The target was a DNA ligase, or possibly one domain of it, with this sequence: MNRDLAYALIERRRRQILVHSILYYKLDRPLIADHVYDKWAQELIRLQTDYPDIAAHVGYHDEAFQSFTSSTGFDLPLDDPAANRVARDLLTYSERTTK

The starting design was an 82-residue minibinder: NSETALEKLAKEMKEVVEKFSPELDNLKDDEESILKFIDEKLFPFLFKKLGIEDPKIKKAIKIFLEFQTVEFVKEAMEKLKQ

Structure prediction before any mutation:
Amino acid sequence: MNRDLAYALIERRRRQILVHSILYYKLDRPLIADHVYDKWAQELIRLQTDYPDIAAHVGYHDEAFQSFTSSTGFDLPLDDPAANRVARDLLTYSERTTK
Amino acid sequence: NSETALEKLAKEMKEVVEKFSPELDNLKDDEESILKFIDEKLFPFLFKKLGIEDPKIKKAIKIFLEFQTVEFVKEAMEKLKQ
């Protein structure tokens, strides 16, 4: 995997993980199964282990994700305003389309 | 309730991936090529099909579905090899 792709994937996975951690731990509205989340978390941990110099300088919660070694996102920055807006937008869409 | 609407989205994306099967023959089996295909072809088609126009909702759906869409693409590519 080239290094430019590694930057992009780590940043995307961090956004995914943070949004679903907010849904699960803060909003108590999980939208995916635990095993799917666990798979996402393990893939992020693998990427950060394979590219530690990139992981330190992605520019998206670098310190919070530096020690991310579990399938739980409880210790992540669950108060991030942008990530909370994304989580609430998913809930809004879901509620509007349930018929 | 919320899982029902998101399950429908995942089913719609799976159907979109299957509709794009002819283009998968030429797609490289690497993450960069798959992610580019998803961002440039699959999500725009899904959003147009479902009438989703709000940029905030589009971004949220991409964050939610990207992992499953990669898996749907990889599964479809594997079936073409059989």

The site on the target was mostly helical. It included a stretch from Leu5 to His20 carrying Arg12, Arg13 and Gln16, a segment with Val36, Lys39 and Trp40, and another with Val86, Leu90, Tyr93 and Ser94. Loops contributed Leu31, Ile32, Arg96 and Thr98.

Nothing here was measured: the structures were predictions, and every change in binding came from a computational model's assessment of the predicted interface. Each candidate was made from the best design so far, called the incumbent, and compared with it. The first incumbent was the starting design, which could not be placed on the target with confidence.

With Glu3→Asp in the binder's N-terminal loop and Glu66→Arg in its third helix, the complex was predicted to be more loosely bound. The first edit shortened an acidic side chain by one carbon, while the second reversed a charge. Neither design had a reliable pose, so no contact could explain the decline, and the two edits could not be separated on this evidence. Both were dropped.

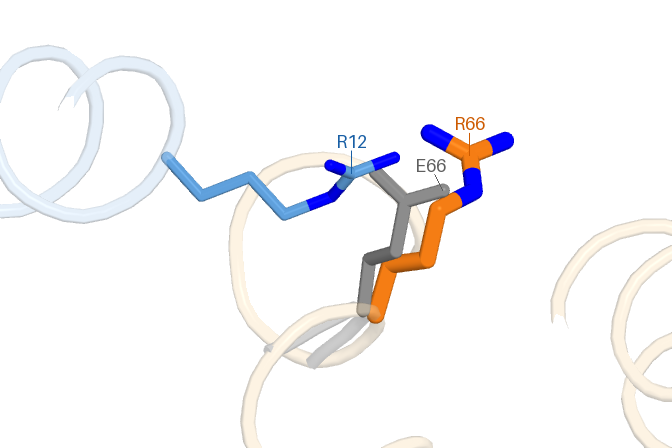
Binder Glu66→Arg near target Arg12, with the old binder laid onto the new pose, the old side chain in gray, the new one in orange and target residues in blue. Only one of the repeated predictions is pictured each time, with dashes for its possible hydrogen bonds; the text counts only contacts that most of the models share.

Lys8→His, in the binder's first helix, came out roughly tied with the incumbent in predicted binding. The edit exchanged a long, flexible, positive side chain for a shorter and mostly neutral ring that could still form hydrogen bonds. The binder's placement remained uncertain. The tie suggested that a full positive charge was not essential here, at least in this background, but Lys8 stayed.

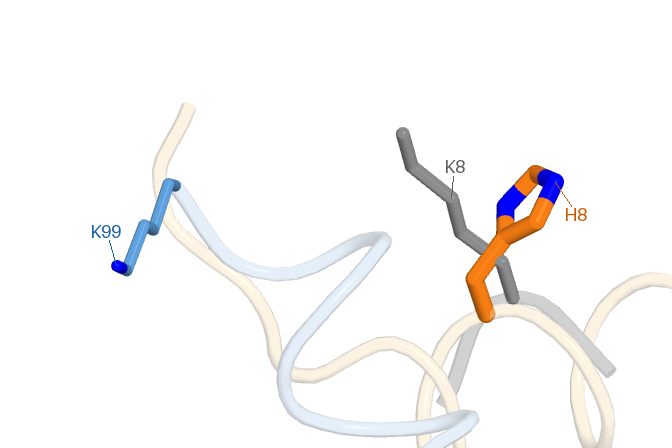
Binder Lys8→His, shown with target Lys99.

In the Leu35→Asp candidate, predicted binding to the target was diminished. This put a short, charged side chain in place of a hydrophobic one in the binder's second helix. Aspartate is a poorer helix former than leucine and is costly to bury, so the loss of nonpolar packing was a plausible cause. With no trustworthy pose for either design, that remained an inference. The edit was discarded.

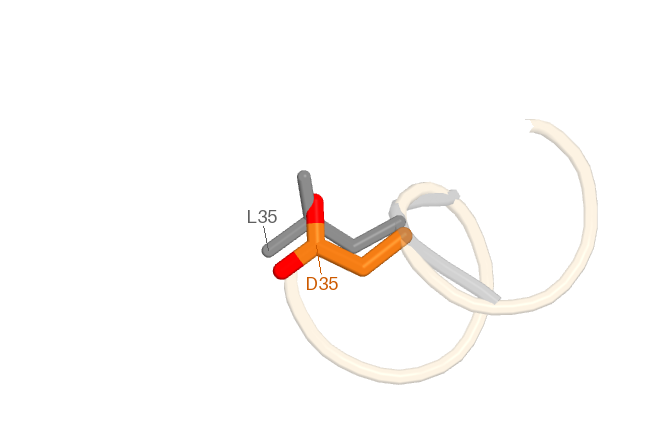
Binder Leu35→Asp, with the old binder laid onto the new pose and no target residue close enough to be drawn.

Glu66→Arg was then assessed alone, and the verdict was a predicted loss. The charge reversal in the third helix was therefore unfavorable even without the edit at binder position 3. Both poses were uncertain, but the site held several basic residues, and a binder that gave up an acid for an arginine might have complemented it less well. Glu66 was retained.

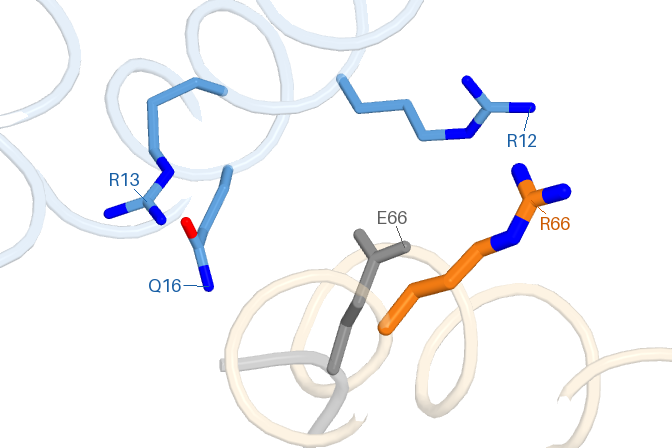
Binder Glu66→Arg, shown with target Arg12, Arg13 and Gln16.

The Lys8→Trp candidate was predicted to be a worse binder than the incumbent. Tryptophan brought a large, rigid and mostly nonpolar ring system to the first helix, and no dependable pose emerged. Since histidine had been tolerated at the same position, losing the charge was unlikely to be the whole explanation. Bulk or reduced polarity fitted both results better. The incumbent was unchanged.

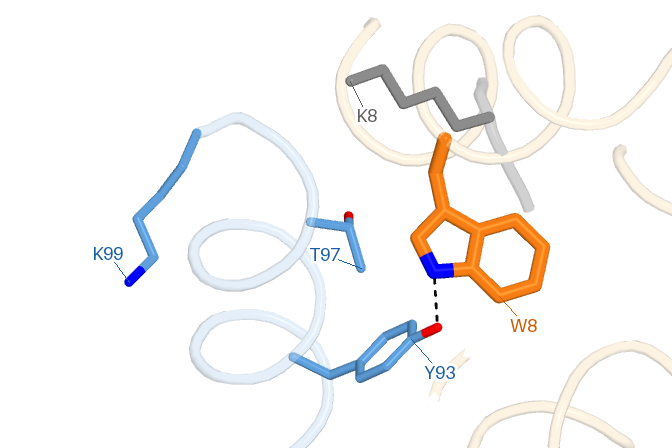
Binder Lys8→Trp, shown with target Tyr93, Thr97 and Lys99.

With Ala60→Gln, the complex again seemed more loosely bound in the model. This position in the binder's third helix went from a lone methyl group to a longer side chain ending in a polar amide. Both residues sit comfortably in helices, which made size or polarity the likelier problem. The poses were too uncertain to say which, and the edit was rejected.

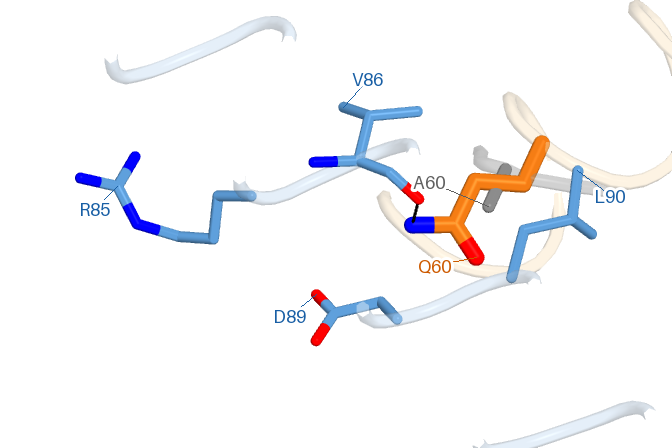
Binder Ala60→Gln, shown with target Arg85, Val86, Asp89 and Leu90.

Glu3→Tyr with Leu9→Phe, set against the incumbent, left the predicted advantage with the incumbent. Both edits introduced aromatic rings, one replacing an acid in the N-terminal loop and the other an aliphatic side chain in the first helix. Phenylalanine kept position 9 hydrophobic but made it larger and flatter. There were no reliable contacts to compare, and either edit could have been responsible. Neither was kept.

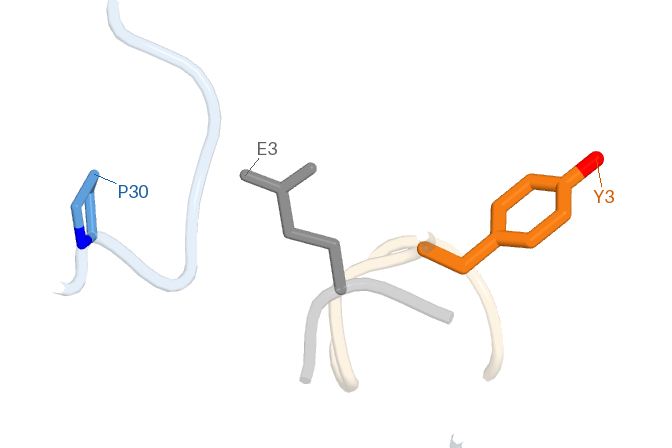
Binder Glu3→Tyr, shown with target Pro30.

In the candidate combining Asp39→Phe and Glu66→Leu, modelled binding was reduced. The pair removed an acid from each of the binder's second and third helices and put hydrophobic groups in their place. The added nonpolar surface did not settle the pose. The result was consistent with a site that favored negative charge on the binder, although it did not show how much each edit cost. Both acids stayed.

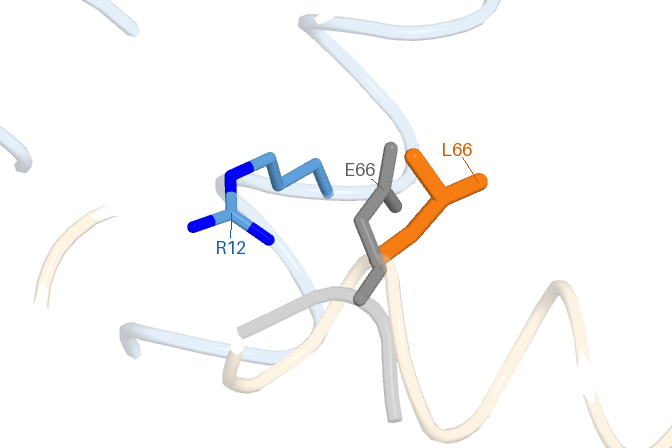
Binder Glu66→Leu near target Arg12, with the old binder laid onto the new pose.

For Ala60→Leu, the computed verdict was a loss. Leucine is nonpolar and a good helix former, yet it failed to match alanine in the third helix, as the polar glutamine had. What the two replacements shared was greater size, which suggested limited room at this position. No clash could be established while the binder's placement was in doubt, and the candidate was set aside.

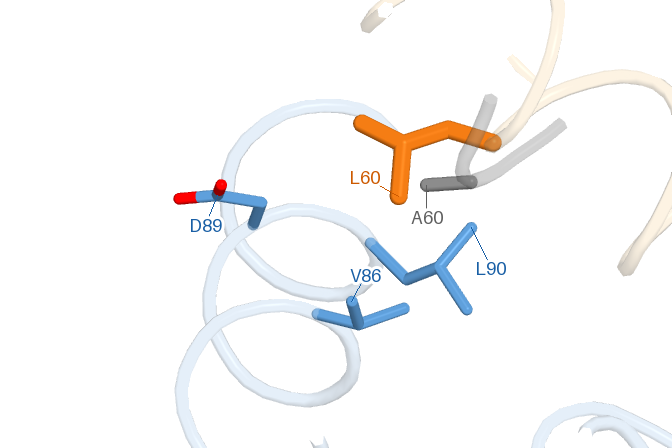
Binder Ala60→Leu, shown with target Val86, Asp89 and Leu90.

The Ala60→Tyr candidate was also expected to bind less well than the incumbent. Tyrosine offered a broad aromatic face and a hydroxyl group, but the pose stayed unresolved. An amide, a branched aliphatic group and an aromatic ring had now all fallen short of alanine. The simplest inference was that this part of the third helix needed a small side chain, and Ala60 remained.

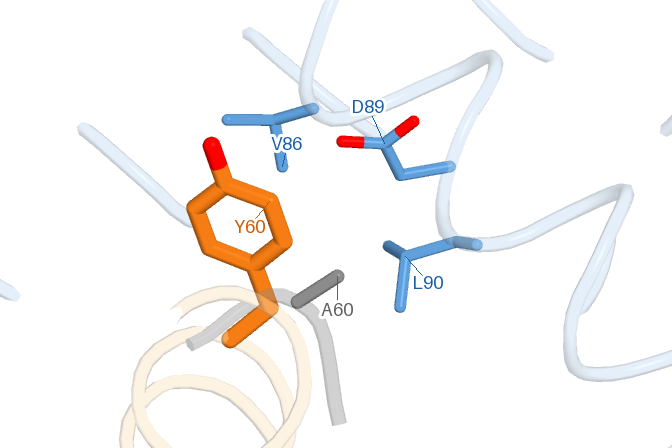
Binder Ala60→Tyr, shown with target Val86, Asp89 and Leu90.

With Phe67→Asp, the model pointed to a more loosely bound complex. The edit removed a large hydrophobic ring from the binder's third helix and added an acid right beside Glu66. Without a reliable pose, lost packing could not be distinguished from a less stable helix. Either way, extra negative charge was not enough to improve predicted binding at this basic site. Phe67 was kept.

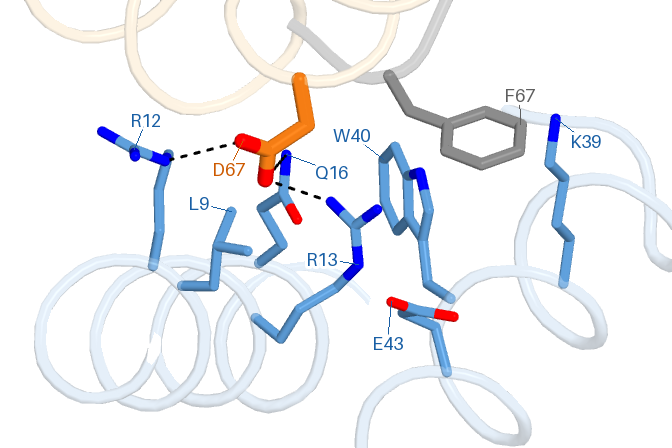
Binder Phe67→Asp, shown with target Leu9, Arg12, Arg13, Gln16, Lys39, Trp40 and Glu43.

Glu3→Val against the incumbent was about a tie in predicted binding. A small, branched, nonpolar residue replaced the acid in the N-terminal loop, and the pose was still uncertain. This was the only edit at position 3 made on its own, and it suggested that the charge there mattered little. It did not clear the earlier aspartate or tyrosine, which had come with other edits. The incumbent stood.

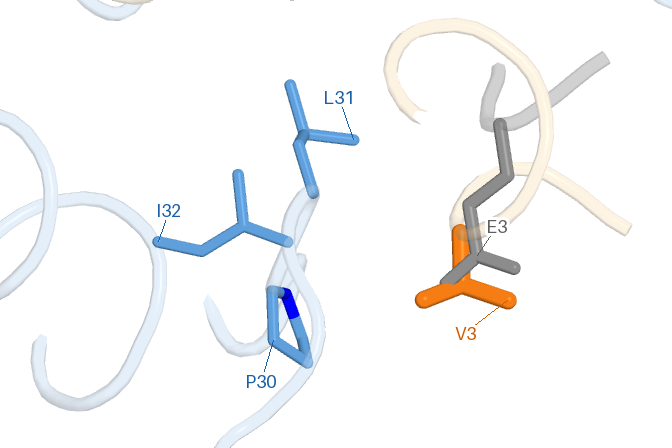
Binder Glu3→Val, shown with target Pro30, Leu31 and Ile32.

In the candidate with Phe64→Leu and Glu66→Ile, predicted binding fell. Both edits lay in the third helix, where one shrank a hydrophobic side chain and the other replaced an acid with a branched nonpolar group. No dependable contacts were available to divide the effect between them. Every candidate lacking Glu66 had fared worse, though only arginine had been tried there alone. The pair was dropped.

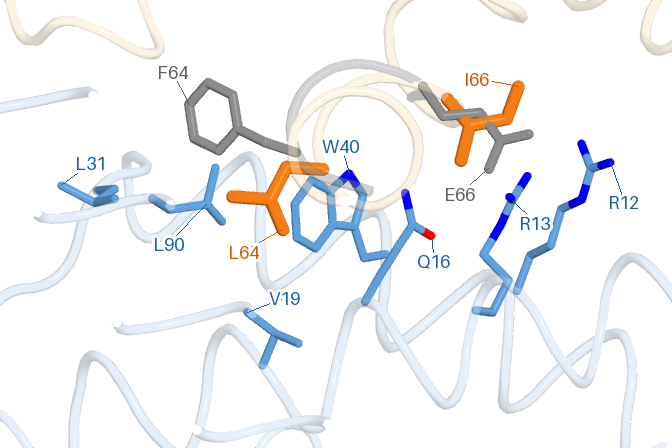
Binder Phe64→Leu and Glu66→Ile, shown with target Arg12, Arg13, Gln16, Val19, Leu31, Trp40 and Leu90.

Leu50→Lys was assessed next, and the verdict was a large predicted gain. The binder now had a credible pose, yet the new lysine in its second helix made no consistent contact with the target. Direct contacts therefore did not explain the gain. Replacing a hydrophobic side chain with a flexible, charged one might have changed how the binder's helices packed, or disfavored a competing way of docking. This candidate became the incumbent, and Lys50 was carried forward.

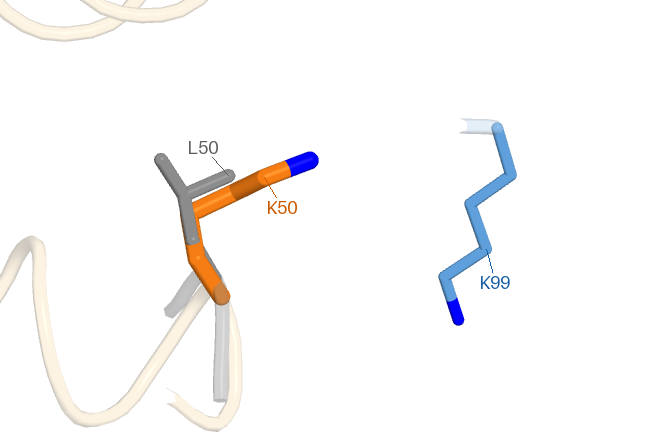
Binder Leu50→Lys, shown with target Lys99.

The Leu6→Met candidate was predicted to be a far worse binder than the new incumbent. Leu6, in the binder's first helix, had nestled against target Leu31, Leu90, Tyr93 and Ser94. Methionine kept the hydrophobic partners but no longer reached Ser94.

Other contacts shifted too. Binder Ala5 left target Tyr93 for Thr97, and binder Phe64 picked up target Ile32. Binder Asp39 lost its salt bridge to target Arg12, and binder Ile63 came away from target Val19. Methionine is similar to leucine in volume but unbranched and more flexible, so the spread of these changes suggested that leucine's shape had helped seat the whole binder. Leu6 stayed.

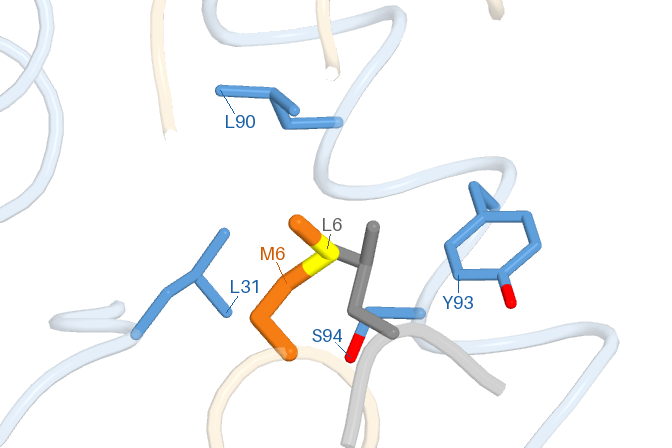
Binder Leu6→Met, shown with target Leu31, Leu90, Tyr93 and Ser94.

With Lys58→Arg and Phe64→Tyr, both in the third helix, the complex was predicted to be more tightly bound. Position 58 stayed positive and had no lasting contact with the target before or after. Phe64 had rested against target His20 and Leu90, whereas Tyr64 kept Leu90 and exchanged His20 for the loop residues Leu31 and Ile32. Binder Ile57 also lost its contact with target Asp89.

The tyrosine ring thus lay against an aliphatic patch well suited to its nonpolar face, sharing Leu31 and Leu90 with binder Leu6. That was a plausible source of the gain, but neither edit was tried alone, and an indirect effect of Arg58 remained possible. Both were carried into the new incumbent.

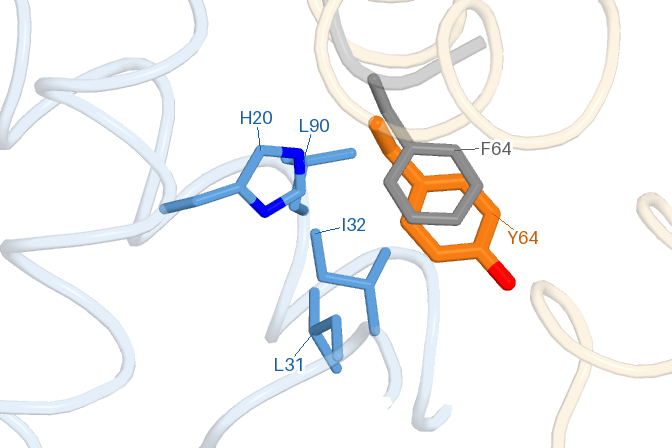
Binder Phe64→Tyr, shown with target His20, Leu31, Ile32 and Leu90.

Leu35→Lys against that incumbent gave the incumbent a large predicted advantage. Leu35, in the second helix, had only grazed target Leu9, Arg12 and Arg13, but with lysine there the binder no longer had a reliable pose. Repulsion from the arginines might have contributed, though it could not explain why aspartate had also done worse in the starting design. Both results fitted a need for a hydrophobic residue, perhaps to support the binder's own packing beside the interface. The edit was rejected.

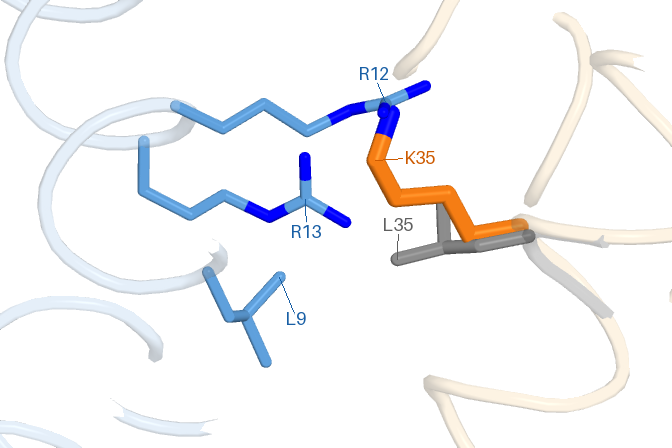
Binder Leu35→Lys near target Leu9, Arg12 and Arg13, with the variant laid onto the earlier design's pose.

The best design overall carried Leu50→Lys, Lys58→Arg and Phe64→Tyr. It had a confidently modelled interface and was predicted to bind far better than the start. Its sequence was: NSETALEKLAKEMKEVVEKFSPELDNLKDDEESILKFIDEKLFPFLFKKKGIEDPKIRKAIKIYLEFQTVEFVKEAMEKLKQ

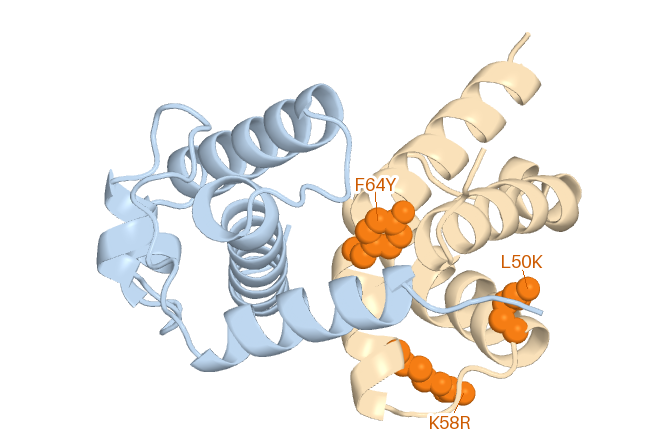
The whole final complex, with the target in pale blue, the binder in pale orange and the side chains that differ from the start as orange spheres.

The predictions favored a binder that covered this target's hydrophobic patches with closely fitting side chains. Binder Leu6 and Tyr64 shared target Leu31 and Leu90, while binder Ala5, Leu6, Leu9, Ile57 and Ile61 gathered around target Tyr93. Binder Ala60 sat against target Leu90, consistent with its preference for a small residue. Binder Ile63 met target Gln16, Val19 and Val86, and the ring of binder Phe67 lay among target Arg13, Gln16, Ile17, His20 and Trp40, with binder Val70 also on Trp40.

At the target's basic residues, the predictions favored acids. Binder Glu66 bridged Arg12 and Arg13 and hydrogen-bonded to Gln16, while binder Asp39 paired with Arg12, Glu31 with Arg13 and Glu71 with Lys39. Binder position 8 suited a polar residue, with lysine hydrogen-bonding to target Thr98. Away from direct contact, lysine was strongly preferred to leucine at binder position 50.

The binder edits that the predictions argued against were methionine at position 6, tryptophan at 8, a charge of either sign at 35, larger side chains at 60, loss of the acid at 66, and an acid in place of the ring at 67.